# A nanobody against an Asgard SCP2 domain, swap by swap

The surface this nanobody covers is a patchwork of strands, loops and helices, where acidic and basic side chains lie beside hydrophobic ones. It belongs to an SCP2 domain-containing protein from the Asgard group, and the sequence used may be just one domain of that protein.

Target: MVKIEARFRNFVAKFGGISKKLLDNLGEKAPDFVRMSLKANLQLDDKKYTLILSPEESNFMDGHDPFTEFKVISDEQFWHDVFDGKYTFFGGYTRNLVEIPNFRPNRYKVFFISGMLAMLQSMKVTF

Starting nanobody: DVQLQASGGGSVQAGGSLRLSCVASQNIFEYFLLGWYRQVPGSQRERVALIKNDRAHYAGSVEGRFTISRDNAKNSIYLQMNNLKPEDSAVYYCRALSEDSYWGQGTQVTVSS

Structure prediction before any mutation:
Amino acid sequence: MVKIEARFRNFVAKFGGISKKLLDNLGEKAPDFVRMSLKANLQLDDKKYTLILSPEESNFMDGHDPFTEFKVISDEQFWHDVFDGKYTFFGGYTRNLVEIPNFRPNRYKVFFISGMLAMLQSMKVTF
Amino acid sequence: DVQLQASGGGSVQAGGSLRLSCVASQNIFEYFLLGWYRQVPGSQRERVALIKNDRAHYAGSVEGRFTISRDNAKNSIYLQMNNLKPEDSAVYYCRALSEDSYWGQGTQVTVSS
Repeated sequence: MVKIEARFRNFVAKFGGISKKLLDNLGEKAPDFVRMSLKANLQLDDKKYTLILSPEESNFMDGHDPFTEFKVISDEQFWHDVFDGKYTFFGGYTRNLVEIPNFRPNRYKVFFISGMLAMLQSMKVTF
Repeated sequence: DVQLQASGGGSVQAGGSLRLSCVASQNIFEYFLLGWYRQVPGSQRERVALIKNDRAHYAGSVEGRFTISRDNAKNSIYLQMNNLKPEDSAVYYCRALSEDSYWGQGTQVTVSS
């Protein structure tokens, strides 16, 4: 099985690549997601990471950013299931498969990540 | 720190039942994703069941046979395992997951043909 860290790095690379192509080709007509920036502290089992999705710099890094409130806590299998398309990120939240302590103020970030993954999967992108 | 103690494992024949218990040293129900995982030697721990806000989620291989429940007054969660199969043999761990992750000590379940 591919390690979850590699799947996240692949996701980040695919997001960055597609976002740059759309912005370069369509400019102001590009979809809104190409201009979004978000940062999430992820905890997968005992491991902590920072996920950054932005037009200029997307990254998946070890450790948490102390200045970021958006936190997503799950076992590692949750994200394998999401990347496999078994359910969406938001669908996992509604099924109690992931904990998001500050969900309400961060719900649009959840919707963005969930929608982006679903869109990439509809385009046959794999992770 | 949250301390978790799992118990209730044992040996049964296929078709049998067992009930696992996990007692926490403090209130775990507001802040934690709670559940049971199992591990066969040489494999990673796999999710069996999770519970939060009185809603449960089960692995497909155990759905309909296992039931996770909780008792807030006793700071405990339980796993009722019915119609056990040899492939259910594993060490079972309870878990409380939030910003920190706490595991109980394993309890062995052995199901013989």

Numbering runs sequentially along each chain, without an antibody scheme. Every structure here is computed, and every effect comes from rating a predicted interface, with nothing measured.

At the start, the binder's CDR2 lies along the target loop from Thr94 to Glu99, while CDR3 reaches target Gln43 to Asp46 and Lys71 to Ser74. Each mutant is built on, and compared with, the best design so far: the incumbent.

## S98G

Q: What happens when binder Ser98, in CDR3, loses its side chain?

A: Predicted affinity increases, and this mutant becomes the incumbent. Gly98 keeps the backbone hydrogen bond to target Gln43, so the serine hydroxyl seems dispensable. Binder Arg55 also gains a backbone hydrogen bond with target Asn96. Glycine's flexibility may help the loop settle.

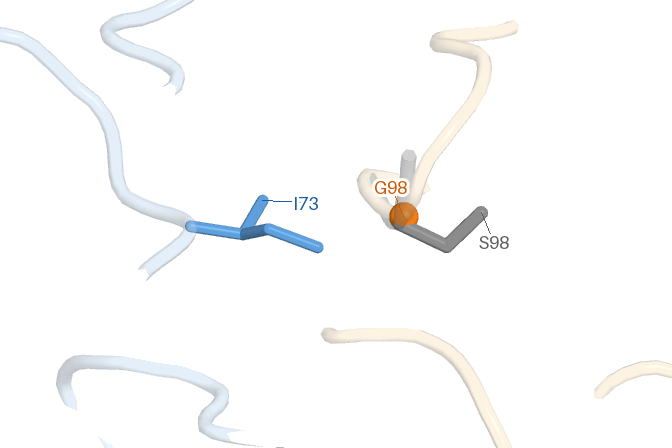
S98G near target Ile73, with the old side chain gray, the new one orange and target residues blue. Here and below, any dashes link polar atoms that lie close in one sampled model; the description keeps to bonds found in a majority of the models.

## L97Y/G98D

Q: How do a tyrosine and an aspartate fare side by side in CDR3?

A: Predicted affinity is far lower, and the model cannot place the nanobody with confidence. In the incumbent, binder Leu97 rests against target Ile73 and Ser74, and Gly98 bonds to target Gln43. Added bulk or charge could be responsible, but the swaps cannot be separated.

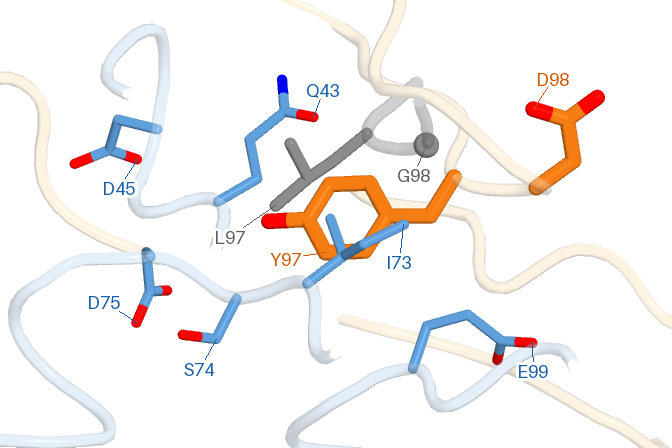
L97Y/G98D with target Gln43, Asp45, Ile73 and Ser74.

## E99D

Q: Does the length of the acid at binder position 99 matter?

A: Predicted binding is essentially unchanged, so Glu99 stays. Aspartate keeps the salt bridge to target Lys71, while the backbone hydrogen bond moves from target Gln43 to Lys48. Either acid appears able to reach the flexible lysine.

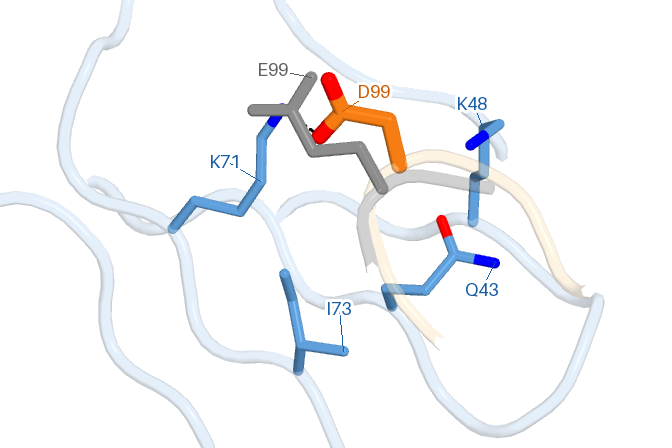
E99D among target Gln43, Lys48, Lys71 and Ile73.

## K52M/L97F

Q: What about methionine in CDR2 together with phenylalanine in CDR3?

A: The mutant is predicted to bind far more weakly, and no reliable arrangement emerges. Methionine cannot form the salt bridge that binder Lys52 makes with target Glu99, and phenylalanine is bulkier than the leucine beside target Ile73. Either could contribute.

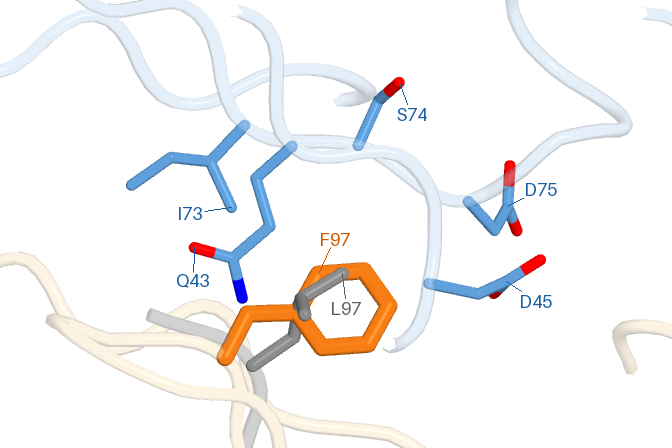
L97F with target Gln43, Asp45, Ile73 and Ser74.

## G98R/S101G

Q: What if CDR3 gains an arginine and trades a serine for glycine?

A: Predicted binding is reduced. Binder Arg98 offers only the backbone bond to target Gln43 that glycine already made, while Gly101 loses serine's hydrogen bond to target Asp46. This pair alone cannot show which swap is costly.

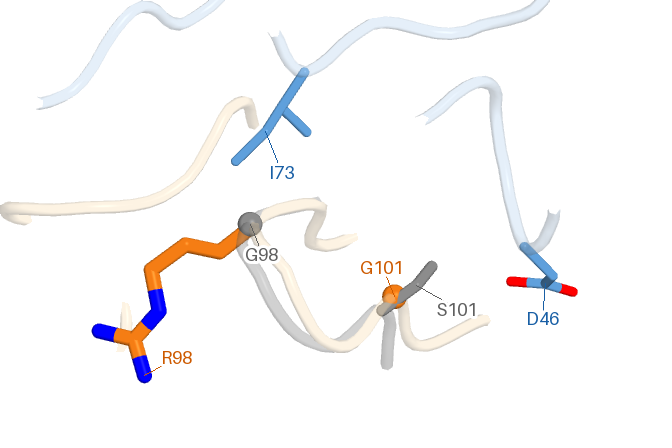
G98R/S101G with target Asp46 and Ile73.

## L97H

Q: Can histidine stand in for binder Leu97?

A: Predicted affinity decreases. His97 still meets target Ile73, adds contacts with target Gln43 and Asp45, and hydrogen-bonds to the Asp45 backbone, but leaves target Ser74. All three rings tried here occur in weaker mutants, suggesting that this spot prefers leucine's branched, nonpolar shape.

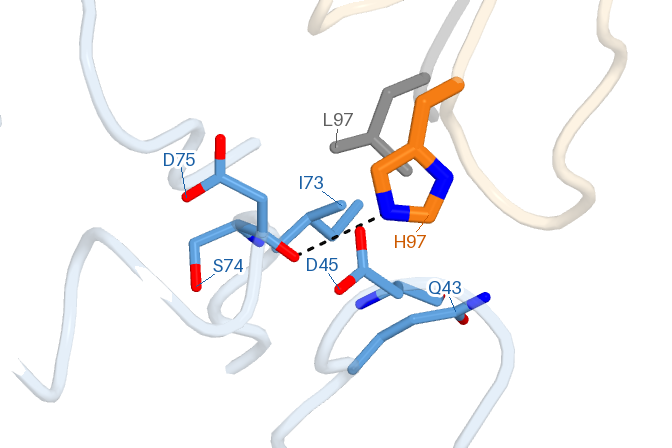
L97H beside target Gln43, Asp45, Ile73 and Ser74.

## K52R/H57N

Q: How does CDR2 respond to arginine at 52 and asparagine at 57?

A: Predicted affinity is higher, and both swaps enter the incumbent. Binder Arg52 keeps lysine's salt bridge to target Glu99 and hydrogen-bonds to target Asn96 and the backbones of Tyr93 and Val98. Binder Asn57 lies against target Leu97, as histidine did, and adds a bond to the target's Arg95 backbone.

Arginine's guanidinium and asparagine's amide both suit a loop with exposed backbone groups, though the credit belongs to the pair. In CDR1, binder Tyr31 also comes to rest on target Pro101.

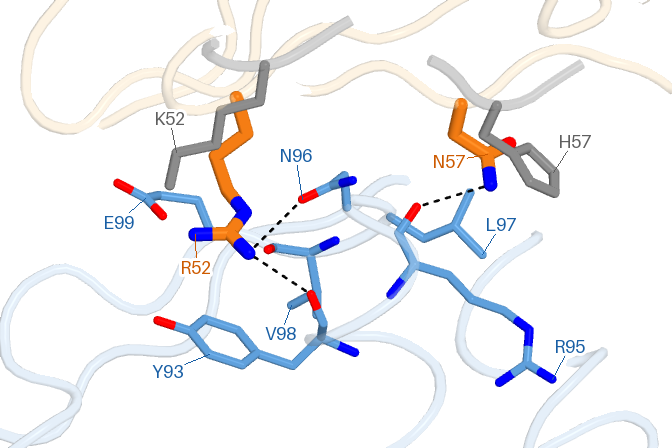
K52R/H57N along target Tyr93, Arg95, Asn96, Leu97, Val98 and Glu99.

## Y31L

Q: What does leucine do in place of binder Tyr31?

A: Predicted affinity is lower. Tyrosine's contact with target Pro101 disappears, and leucine finds no lasting partner. Binder Arg52 also loses its bonds to target Asn96 and Val98. Aromatic rings stack well on proline, so a ring in this part of CDR1 may steady the interface.

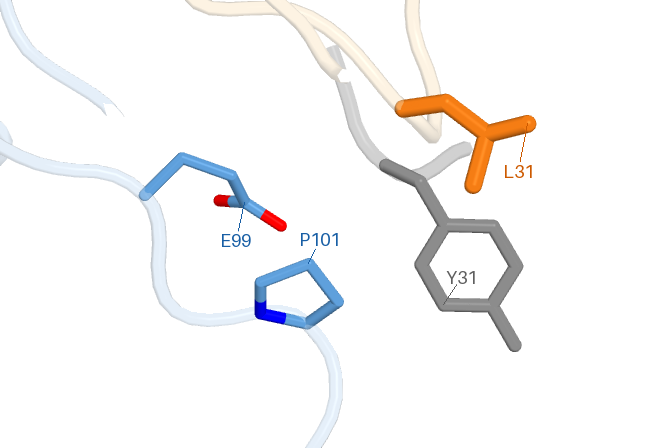
Y31L near target Glu99 and Pro101.

## R55Q/N57Y

Q: How do glutamine at 55 and tyrosine at 57 work in CDR2?

A: Predicted binding is sharply reduced. Binder Gln55 hydrogen-bonds to target Asn96, which arginine only grazed. Binder Tyr57 still contacts target Leu97 but loses the bond to the target's Arg95 backbone, and binder Arg52 loses its bond to the target's Tyr93 backbone. Those losses plausibly outweigh the gain.

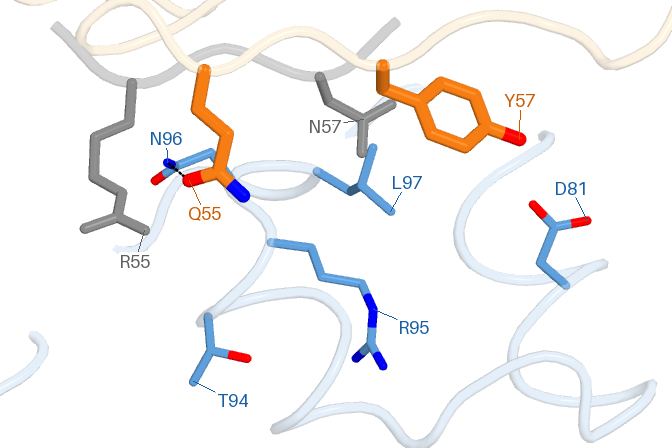
R55Q/N57Y with target Thr94, Arg95, Asn96 and Leu97.

## S101H

Q: What follows when binder Ser101 in CDR3 becomes histidine?

A: Predicted affinity decreases steeply. Both residues lie against target Asp46, and the one contact lost is elsewhere, between binder Tyr31 and target Pro101. The larger ring may nudge the nanobody out of position, but the contacts do not explain so large a drop.

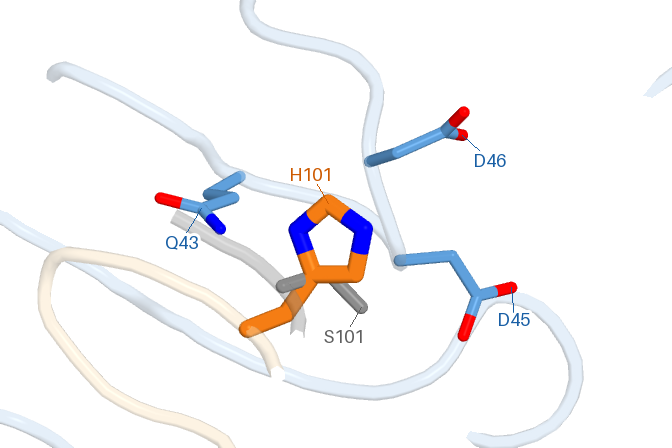
S101H beside target Gln43, Asp45 and Asp46.

## N57F

Q: What does phenylalanine alone do at binder position 57?

A: This mutant is predicted to bind much more weakly. Phe57 touches target Leu97 but cannot make asparagine's hydrogen bond to the target's Arg95 backbone. As in the Tyr57 mutant, binder Arg52 loses its bond to target Tyr93, and binder Tyr31 leaves target Pro101. A large ring here seems to disturb the wider network.

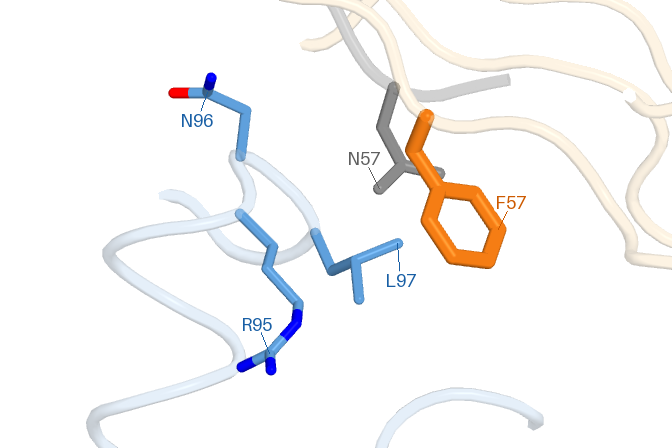
N57F with target Arg95, Asn96 and Leu97.

## F32Y/R55G

Q: What comes of adding a hydroxyl in CDR1 and removing an arginine from CDR2?

A: Predicted binding is improved, making this the incumbent. Like the residues they replace, binder Tyr32 and Gly55 only brush target Glu99 and Asn96, respectively. The gains are among their neighbors: binder Leu33 meets target Val98, Arg52 settles against target Asn96, and Ala56 makes a backbone hydrogen bond with that same asparagine. Glycine may let CDR2 fit more closely, although neither swap is isolated.

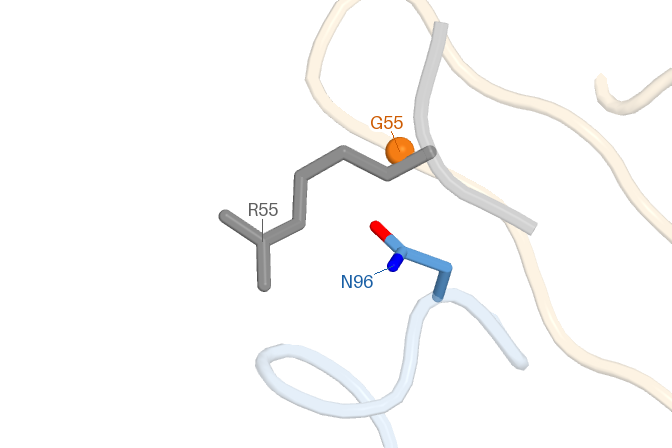
R55G next to target Asn96.

## N53G

Q: What does glycine do at binder position 53 in CDR2?

A: Predicted affinity holds about level, and Asn53 is retained. Neither residue has a steady partner on the target. Binder Arg52 loses some packing against target Asn96, at no evident cost.

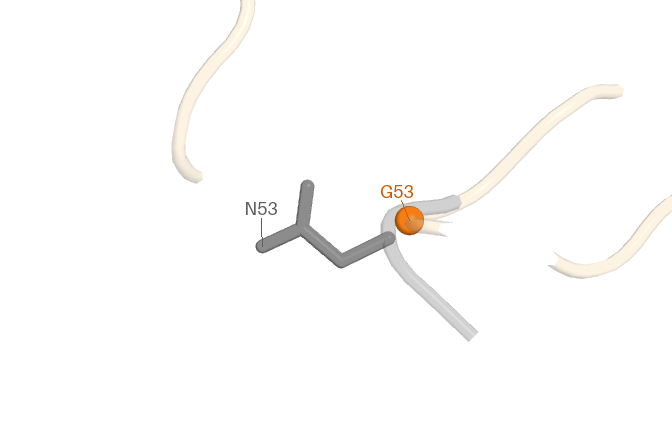
N53G, with no target residue close enough to draw.

## E99D/S101G

Q: What if two CDR3 side chains shrink at once?

A: Predicted binding is about the same, and the incumbent stands. Binder Asp99 preserves the links to target Lys48 and Lys71. Gly101 gives up the hydrogen bond to target Asp46, which therefore looks optional. In hindsight, arginine is the likelier culprit in G98R/S101G, though the background differs.

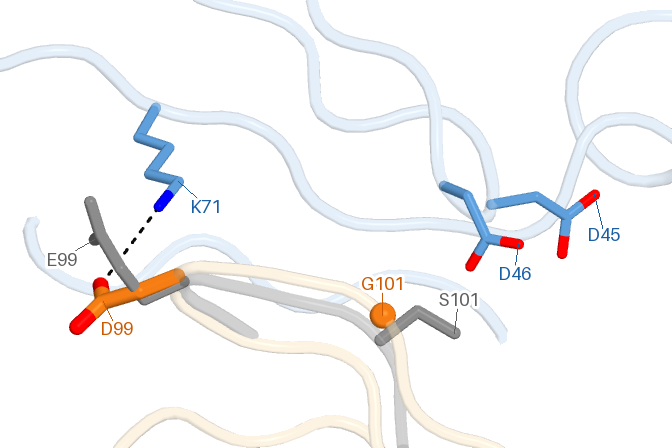
E99D/S101G with target Asp45, Asp46 and Lys71.

## A56Q/D100P

Q: How do glutamine in CDR2 and proline in CDR3 combine?

A: Predicted affinity hardly moves, so neither is kept. Binder Gln56 bonds to target Asn96 through the backbone, as alanine did. Binder Pro100 forfeits aspartate's salt bridge to target Lys48. That bridge may be worth little, or new packing by binder Tyr37 and Leu97 against target Asp75 may compensate.

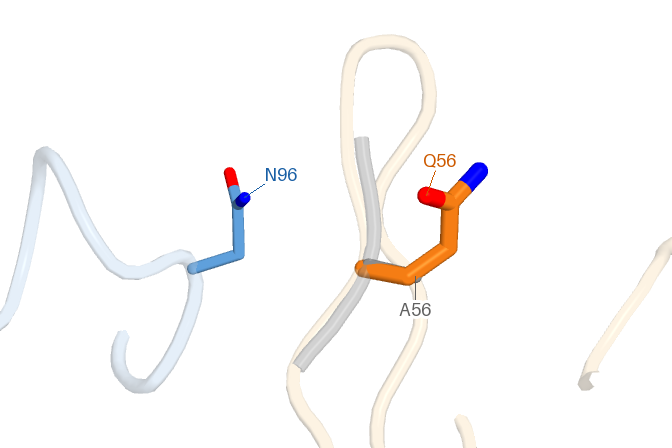
A56Q beside target Asn96.

## Y31F/S101G

Q: What happens when binder Tyr31 becomes phenylalanine and Ser101 becomes glycine?

A: Predicted binding is effectively unchanged, and the incumbent remains. Gly101 again drops the bond to target Asp46. Phe31 leaves target Pro101, but binder Tyr32 takes over, also contacting target Ile73 and Glu99. This handover may explain why Phe31 is tolerated where Leu31, tried before Tyr32 was present, was not.

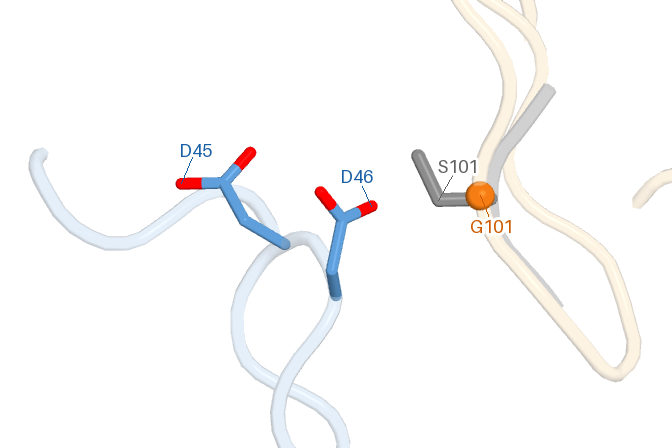
S101G near target Asp45 and Asp46.

## Y32R

Q: What does a positive charge do at binder position 32?

A: The mutant is predicted to bind about as tightly, so Tyr32 stays. Arginine, like tyrosine, only skims target Glu99 and forms no salt bridge. This tolerance hints that R55G mattered more in F32Y/R55G.

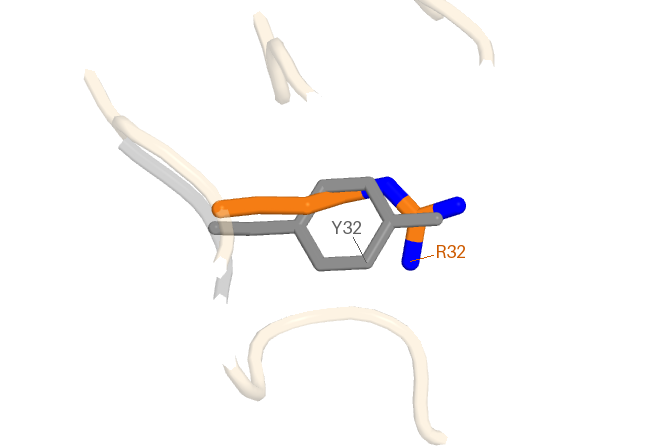
Y32R, with no target residue near enough to show.

## L50M/A56G

Q: How does CDR2 take methionine at 50 and glycine at 56?

A: Predicted affinity is lower. Binder Met50 keeps leucine's contact with target Leu97. The backbone bond to target Asn96 shifts from binder position 56 to Gly55, and binder Asn57 no longer lies against Asn96. Consecutive glycines may loosen the loop, or methionine may fit less well.

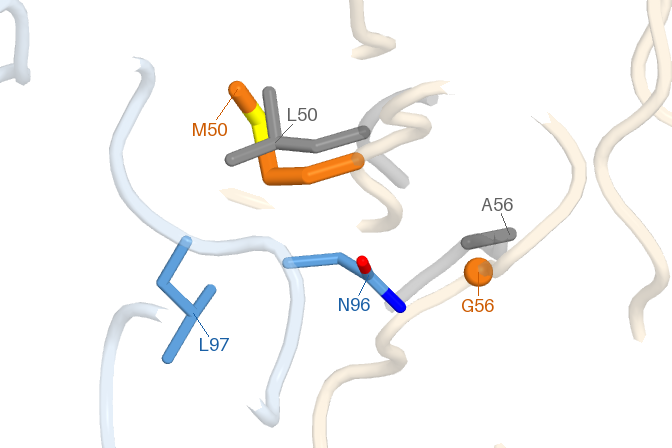
L50M/A56G with target Asn96 and Leu97.

## R52K/G55R

Q: What if binder positions 52 and 55 return to their starting residues?

A: Predicted affinity decreases greatly. Lys52 keeps the salt bridge to target Glu99 but lacks arginine's bonds to target Tyr93 and Val98. Arg55 reaches the target's Thr94 backbone, yet binder Ala56 and Asn57 lose their bonds to target Asn96 and Arg95. The CDR2 residues appear to work as a unit.

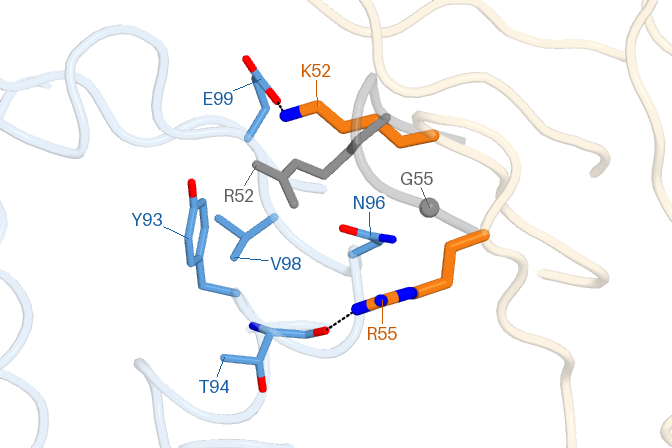
R52K/G55R with target Tyr93, Thr94, Asn96, Val98 and Glu99.

## The resulting design

The best design carries F32Y/K52R/R55G/H57N/S98G. It is predicted to bind far more tightly than the starting nanobody, with a confidently modelled interface.

Final nanobody: DVQLQASGGGSVQAGGSLRLSCVASQNIFEYYLLGWYRQVPGSQRERVALIRNDGANYAGSVEGRFTISRDNAKNSIYLQMNNLKPEDSAVYYCRALGEDSYWGQGTQVTVSS

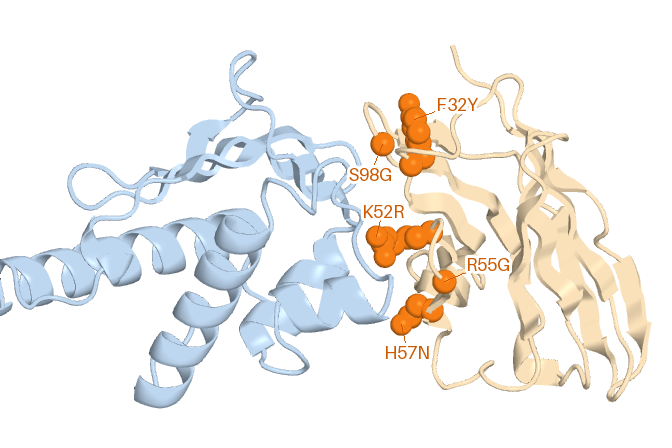
The whole final complex, with the target pale blue, the binder pale orange and side chains that differ from the start as orange spheres.

## What this target wants

Along the target stretch from Tyr93 to Glu99, the predictions favor a network of hydrogen bonds from CDR2. Binder Arg52 pairs charge with several donors, Asn57 reaches the target backbone, and Gly55 accompanies a closer fit. Nearby, binder Leu50 covers target Leu97, and a CDR1 aromatic ring covers target Pro101.

In CDR3, they favor leucine at 97 against target Ile73, glycine at 98, either acid at 99 for target Lys71, and serine or glycine at 101. Binder Tyr37 and Arg47 hold target Asp75, and binder Arg95 pairs with target Asp45 and Asp46, though none of these three was varied. Binder positions 32, 53 and 100 look forgiving.

The predictions argue against phenylalanine or tyrosine at binder position 57, rings at 97, histidine at 101 and leucine at 31. Charged residues at 98, and anything but arginine at 52, also look unfavorable, though that evidence comes only from paired swaps.